# Mutating a minibinder against RNA polymerase sigma24 factor

The target is RNA polymerase sigma24 factor, possibly one domain of it.

Target sequence: MEQLAKRAISGDEQAILSLLEHYEETLYRTAYAYLRNEQDALDAMQELAYRAFKKIHQVKEPAYINTWLVRVLINICLDIKKKRVEYVPDYAEPSYEQKTDFEILDMISGLSEQEQQVIFLKYVEQRTNKEIASVQNIPEGTVKSRVHHALKKLKLLFGQGGTD

Starting binder: MKLTPAEEAERWLEDVIEMFKPSAEVLLKEAEEKGDDIDPEAREELAALIMILLLAIREYEEEVKNE

Computed backbone of the complex, before any changes:
Amino acid sequence: MEQLAKRAISGDEQAILSLLEHYEETLYRTAYAYLRNEQDALDAMQELAYRAFKKIHQVKEPAYINTWLVRVLINICLDIKKKRVEYVPDYAEPSYEQKTDFEILDMISGLSEQEQQVIFLKYVEQRTNKEIASVQNIPEGTVKSRVHHALKKLKLLFGQGGTD
Amino acid sequence: MKLTPAEEAERWLEDVIEMFKPSAEVLLKEAEEKGDDIDPEAREELAALIMILLLAIREYEEEVKNE
């Protein structure tokens, strides 16, 4: 995988194709989750391929290739939704539009609601700890603690300690 | 045998976690070490990781509730 990513970034077209094929199902499901329309999701996949061929060389760190592909795909999906005029709430907002059972989310991700909100504000909304403290009306130390614990839980989720 | 919507959502969540494993160790280490001073490229990629992970969790939860 790392060698494939390096070849793709350097412009090897077969490597780019292989990378896209390897993740095709996951990427398609991601597009469908945003668009809820099979034809739009297929169109998004075609546009993703086009943009990857033109822009994958911009990725500086090969380890980021997978998140880069998804980031490009998300942007394509948001463009398609914008053109449709009718909106379904998306994850660009600080909180979920539909209330979910936080106990289930905590069991799957290990993150409390408060931890999810803080990492969303910090990394998706790109706020500093101080700004988050102000928005949520909590001490900055509490923000730092929640970010710390959230990052540790995410490391376990993606690390060697997780099993399913 | 066809998967139910909840089973499909669970599979997608698992696939997202697996897809991001190579990136997550590097990105989460950078986030932990740098805090607010995270490298701009890492920040953008961590945003994508968090955004899609939360969406996949939400989708799984919605399908479980609707069954």

All structures and changes in binding here are predictions, not measurements.

## Trial 1

Q: What does mutating Leu54 to Phe, in the binder's second helix, do?

A: Predicted affinity rises, and this design becomes the incumbent. Leucine lies against target Gln116, whereas phenylalanine reaches target Leu105 and Phe120. An aromatic ring probably suits these nonpolar neighbours.

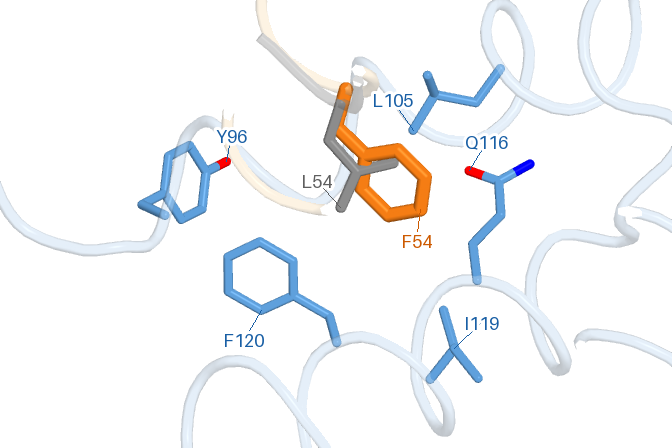
Leu54 to Phe, with the old side chain gray, the new one orange, and target residues, including Leu105, Gln116 and Phe120, blue. Throughout, dashed lines are the polar contacts of just the one model drawn; only those that persist from model to model count as bonds in the text.

## Trial 2

Q: How does Lys65 to Arg, near the binder's C-terminus, fare?

A: Predicted affinity is about the same, so the incumbent stays. The charge is conserved, and a glancing contact with target Ile104 gives way to one with Thr100.

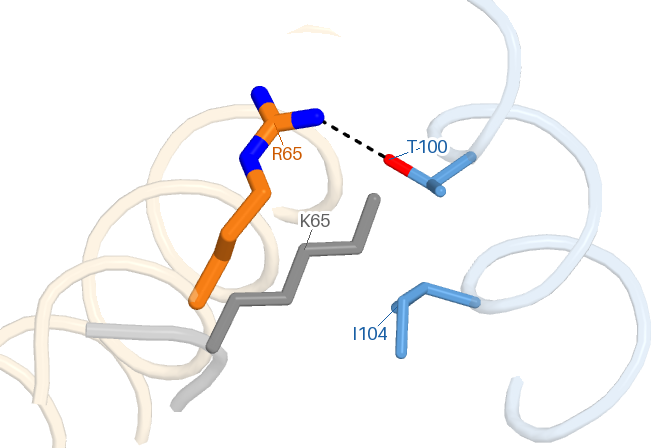
Lys65 to Arg, with target Thr100 and Ile104.

## Trial 3

Q: What follows from Ser23 to Ile in the first helix?

A: The modelled interaction gets weaker. Serine hydrogen-bonds to the backbone of target Ala63 and touches Thr67. Isoleucine meets target Tyr64 instead, which apparently cannot make up for the missing hydroxyl.

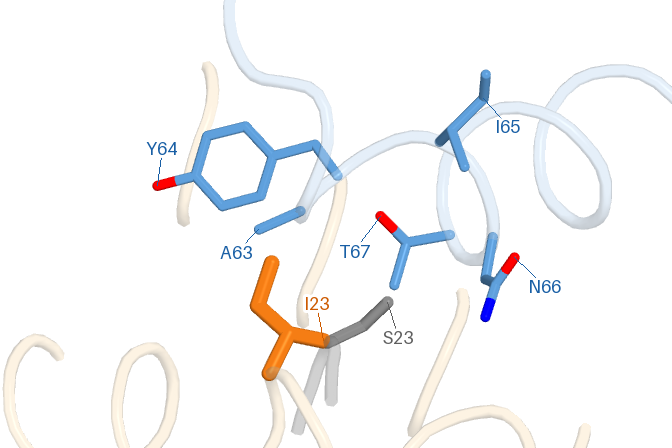
Ser23 to Ile, with target Ala63, Tyr64 and Thr67.

## Trial 4

Q: What is the effect of Glu45 to Asn in the second helix?

A: The calculation has no clear preference, and Glu45 stays. Asparagine keeps the hydrogen bonds to target Thr67 and the Trp68 backbone, but loses the Arg71 salt bridge and some packing. The charge here seems dispensable.

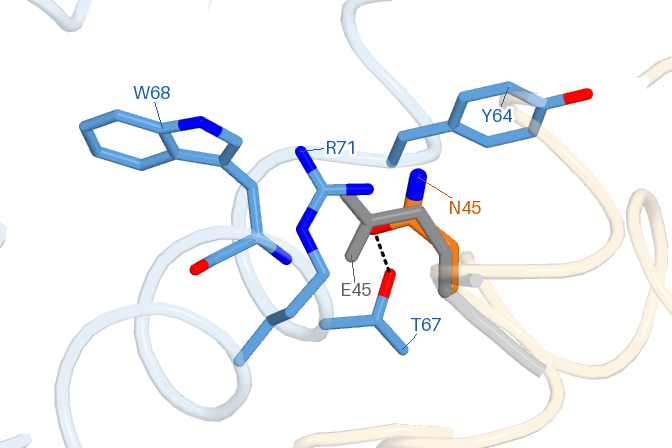
Glu45 to Asn, with target Thr67, Trp68 and Arg71.

## Trial 5

Q: How do Ala24 to Phe, Leu27 to Met and Leu46 to Glu fare together?

A: Predicted affinity falls sharply. In the first helix, Phe24 reaches beyond target Phe158 to Leu154 and Lys155, while Met27 loses leucine's close fit against target Tyr64 and Thr67. In the second, Glu46 puts a charge against target Tyr123. Crowding or charge burial could be responsible, but no mutation is isolated.

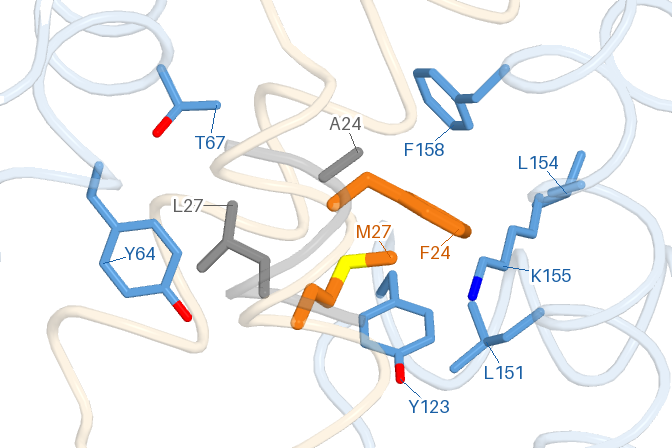
Ala24 to Phe and Leu27 to Met, with target Tyr64, Leu154 and Phe158.

## Trial 6

Q: What does Ile38 to Glu do in the binder's loop?

A: It is strongly disfavored by the calculation. Isoleucine only grazes target Tyr123, and glutamate finds no lasting partner. Distant contacts shift, with binder Trp12 losing its hydrogen bond to target Thr30, but the local contacts do not explain so large an effect.

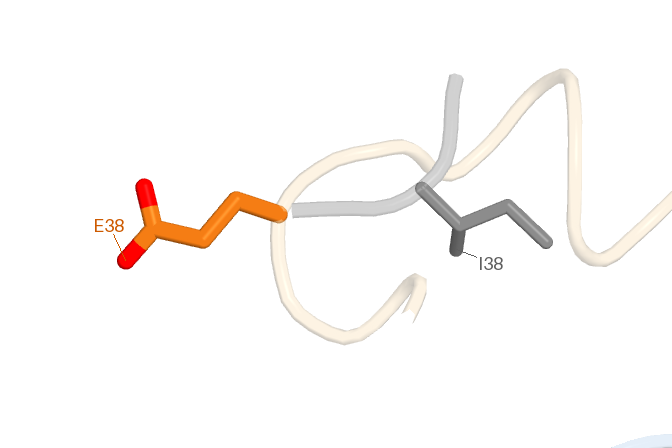
Ile38 to Glu, with the old binder overlaid on the new pose and no target residue near enough to draw.

## Trial 7

Q: What happens with Lys21 to Tyr, Ala48 to Tyr and Glu62 to Arg?

A: This design is expected to be a much weaker binder. Tyr21, in the first helix, retains contact with target Phe158. In the second, Tyr48 adds contact with target Ile74 and a hydrogen bond to Asn75, while Arg62 approaches target Arg36. Charge repulsion or extra bulk may outweigh the gains, though the effects cannot be separated.

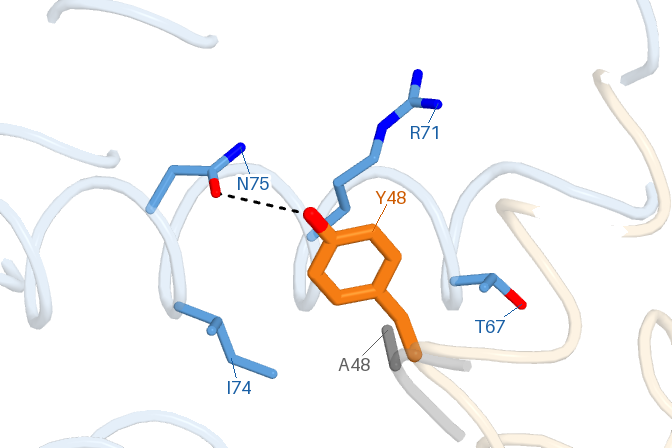
Ala48 to Tyr, with target Arg71, Ile74 and Asn75.

## Trial 8

Q: How does Leu53 to Asn, in the second helix, compare with the incumbent?

A: The modelled interaction gets much weaker. Leucine rests against target Leu157 and Phe158, while asparagine keeps only Phe158. A polar amide probably matches this greasy patch poorly.

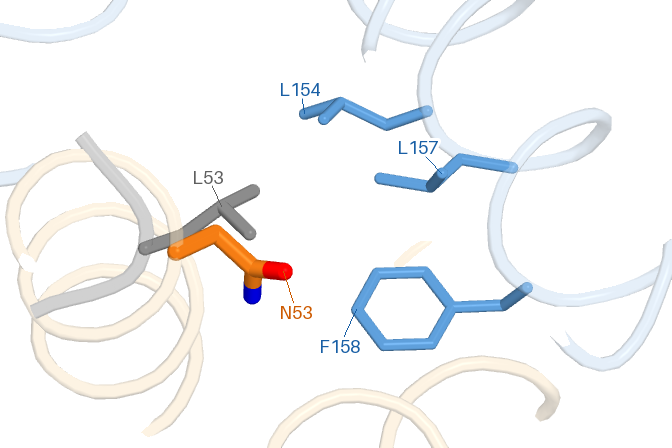
Leu53 to Asn, with target Leu154, Leu157 and Phe158.

## Trial 9

Q: What comes of Leu28 to Ala in the first helix?

A: It is expected to reduce affinity greatly. Leucine spans target Leu154 and Lys155, but alanine reaches only Lys155. Lost hydrophobic coverage is a likely cause.

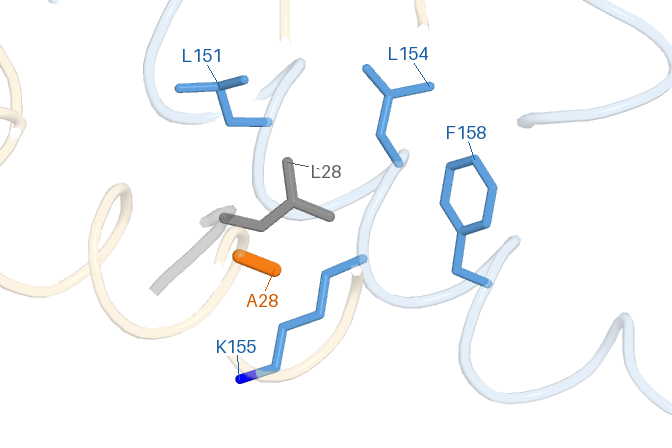
Leu28 to Ala, with target Leu154 and Lys155.

## Trial 10

Q: What about Ile57 to Val in the second helix?

A: Predicted affinity falls. Valine, one carbon smaller, keeps target Leu105 but trades Ile108 for Ile104. It may fill this nonpolar site less well.

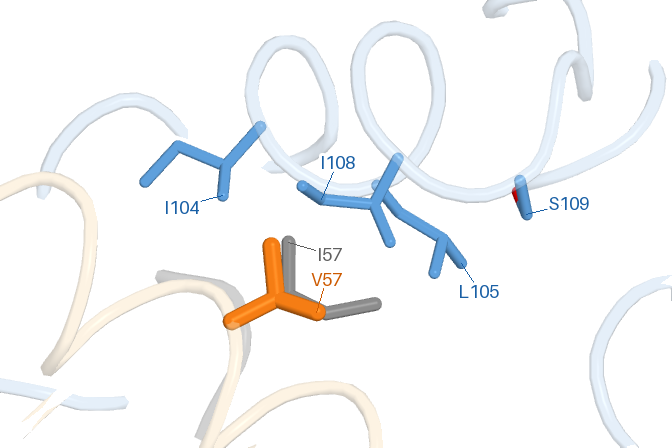
Ile57 to Val, with target Ile104, Leu105 and Ile108.

## Trial 11

Q: How does Ile38 to Met fare in the loop?

A: It is expected to enhance affinity, and Met38 joins Phe54 in the incumbent. Like isoleucine, methionine merely brushes target Tyr123, so the benefit may be indirect. Nearby, binder Glu41 gains a salt bridge to target Lys60, and binder Arg43 gains hydrogen bonds to the target backbone at Lys122 and Arg127.

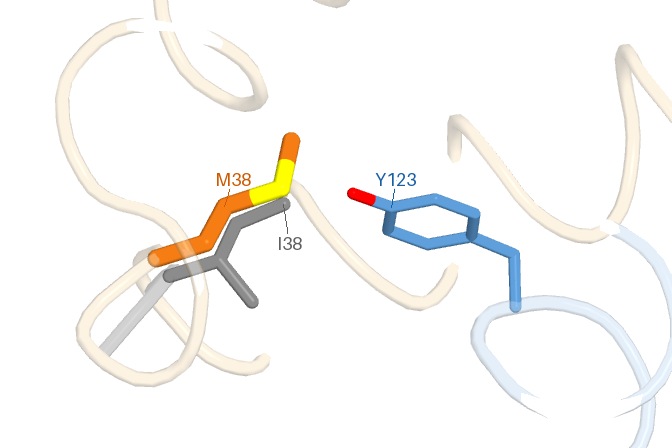
Ile38 to Met, with target Tyr123.

## Trial 12

Q: What do Glu45 to Tyr, Phe54 to Tyr and Glu61 to Lys do in the second helix?

A: The combination is disfavored by the calculation. Tyr45 loses glutamate's hydrogen bonds and its salt bridge to target Arg71. Tyr54 keeps target Phe120 but leaves Leu105 and Ile119. Lys61 turns a like-charge pairing with target Asp101 into a salt bridge. The losses seem to dominate, though no single mutation can be blamed.

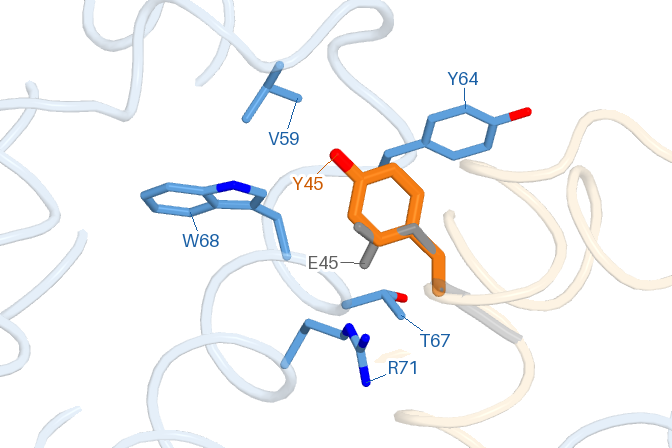
Glu45 to Tyr, with target Thr67, Trp68 and Arg71.

## Trial 13

Q: What follows from Leu27 to Asp in the first helix?

A: Predicted affinity falls steeply. Leucine sits against target Tyr64, whereas aspartate makes no persistent contact. A short, charged side chain is probably a poor partner for that ring.

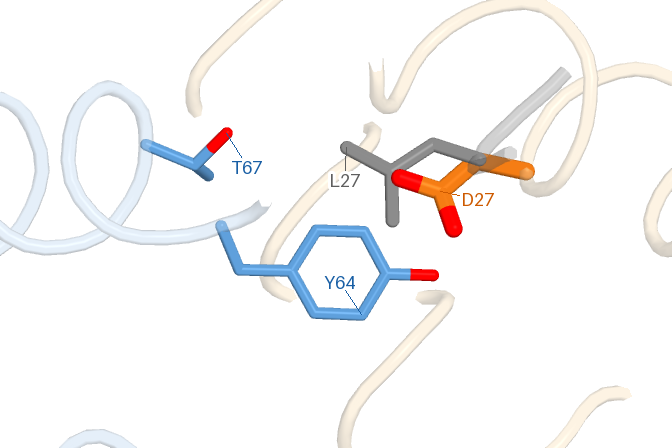
Leu27 to Asp, with target Tyr64 and Thr67.

## Trial 14

Q: What do Glu45 to Asn, Met51 to Gln and Ile52 to Asn do in the second helix?

A: The modelled interaction gets stronger, and all three enter the incumbent. Asn45 again keeps glutamate's hydrogen bonds without the salt bridge. Gln51, like methionine, touches target Ile74 and Val124. Asn52 gives up target Tyr34 and Ile74 but hydrogen-bonds to Thr30, while binder Trp12 switches its bond from that residue to the backbone of target Thr26.

Asn45 alone is neutral in trial 4, on an earlier incumbent. That hints at a role for positions 51 or 52, but neither is isolated.

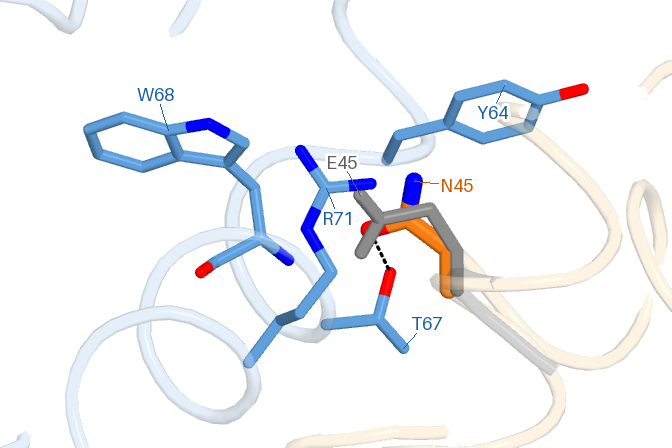
Glu45 to Asn, with target Tyr64, Thr67 and Trp68.

## Trial 15

Q: How do Leu13 to Met, Glu41 to Asp and Arg58 to Asp fare?

A: Predicted affinity hardly moves, so none is kept. Met13, in the first helix, preserves contact with target Ile108. In the second, position 58 stays peripheral, and Asp41 gains a salt bridge to target Arg71 as binder Glu44 loses its own, perhaps an even exchange.

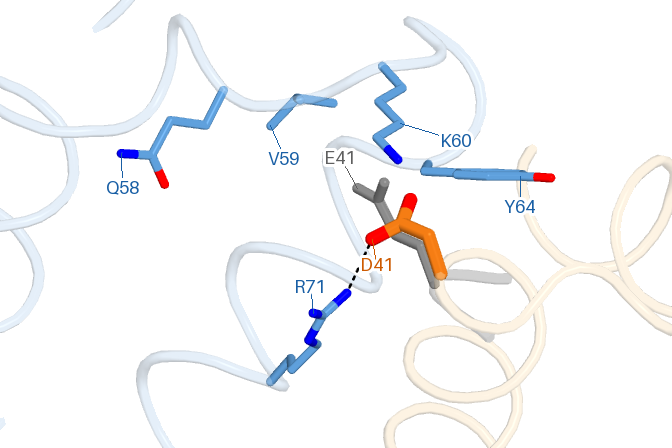
Glu41 to Asp, with target Lys60 and Arg71.

## Trial 16

Q: What does Glu14 to Arg do in the first helix?

A: The modelled interaction is essentially unchanged, and the incumbent stays. Neither side chain consistently touches the target, which may be why charge reversal is tolerated.

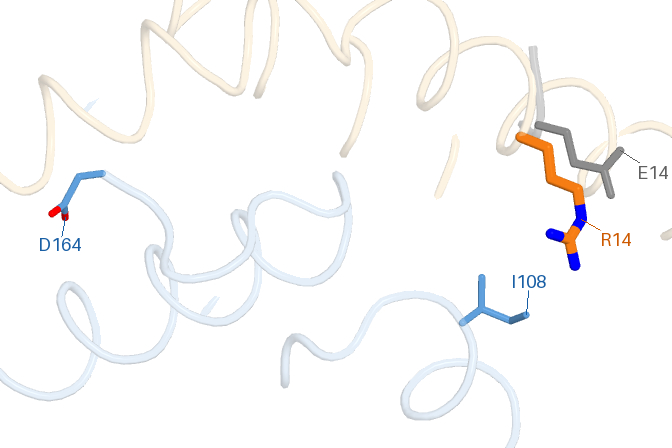
Glu14 to Arg, with target Ile108 and Asp164.

## Trial 17

Q: What comes of Lys29 to Tyr in the same helix?

A: Expected affinity is similar, and Lys29 remains. Both residues only skim target Lys155, so the ring seems to find little to cover.

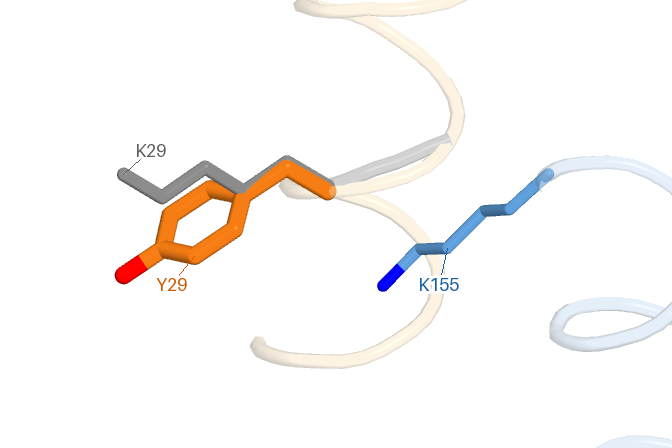
Lys29 to Tyr, with target Lys155.

## Trial 18

Q: How does Phe54 to Tyr fare on its own?

A: Predicted affinity holds roughly steady, and Phe54 stays. In this incumbent, phenylalanine contacts target Leu111 and Ile119, while tyrosine meets Thr100 and Phe120. The site appears to accept either ring.

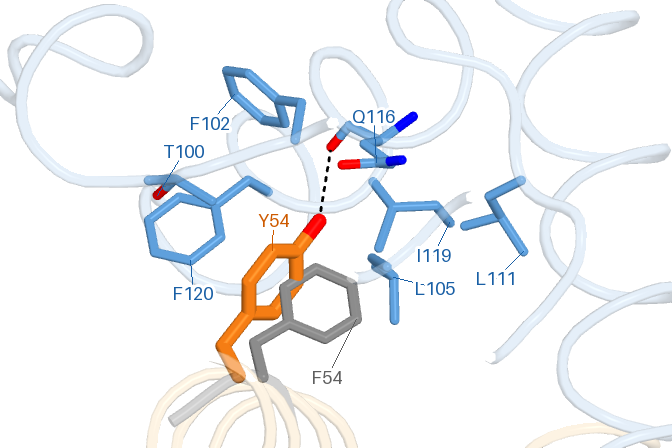
Phe54 to Tyr, with target Thr100, Leu111, Ile119 and Phe120.

## What the predictions favor

The best design comes from trial 14 and is expected to be a much stronger binder than the start. It carries Ile38 to Met, Glu45 to Asn, Met51 to Gln, Ile52 to Asn and Leu54 to Phe.

Final binder: MKLTPAEEAERWLEDVIEMFKPSAEVLLKEAEEKGDDMDPEARENLAALIQNLFLAIREYEEEVKNE

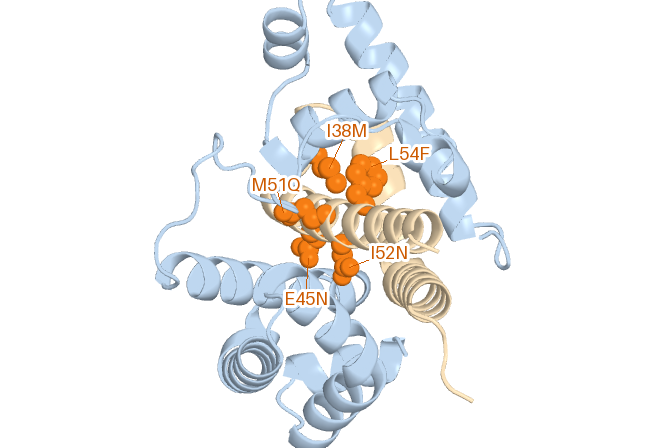
The final complex, with the target pale blue, the binder pale orange and the mutated side chains as orange spheres.

The predictions favor nonpolar coverage by both binder helices: Leu27 on target Tyr64, Leu28 on target Leu154, Leu53 on target Leu157 and Phe158, Ile57 on target Leu105 and Ile108, and an aromatic ring at 54. Binder Trp12, Met19 and Phe20 also make broad contacts, but are untested.

They also favor small hydrogen-bonding residues where the target offers partners, notably Ser23 at the backbone of target Ala63. Binder position 45 accepts Glu or Asn, while Gln51 and Asn52 are supported only together with Asn45. At loop position 38, methionine is preferred.

The calculations argue against acidic residues at binder positions 27 and 38, isoleucine at 23, a polar amide at 53, and smaller side chains at 28 and 57.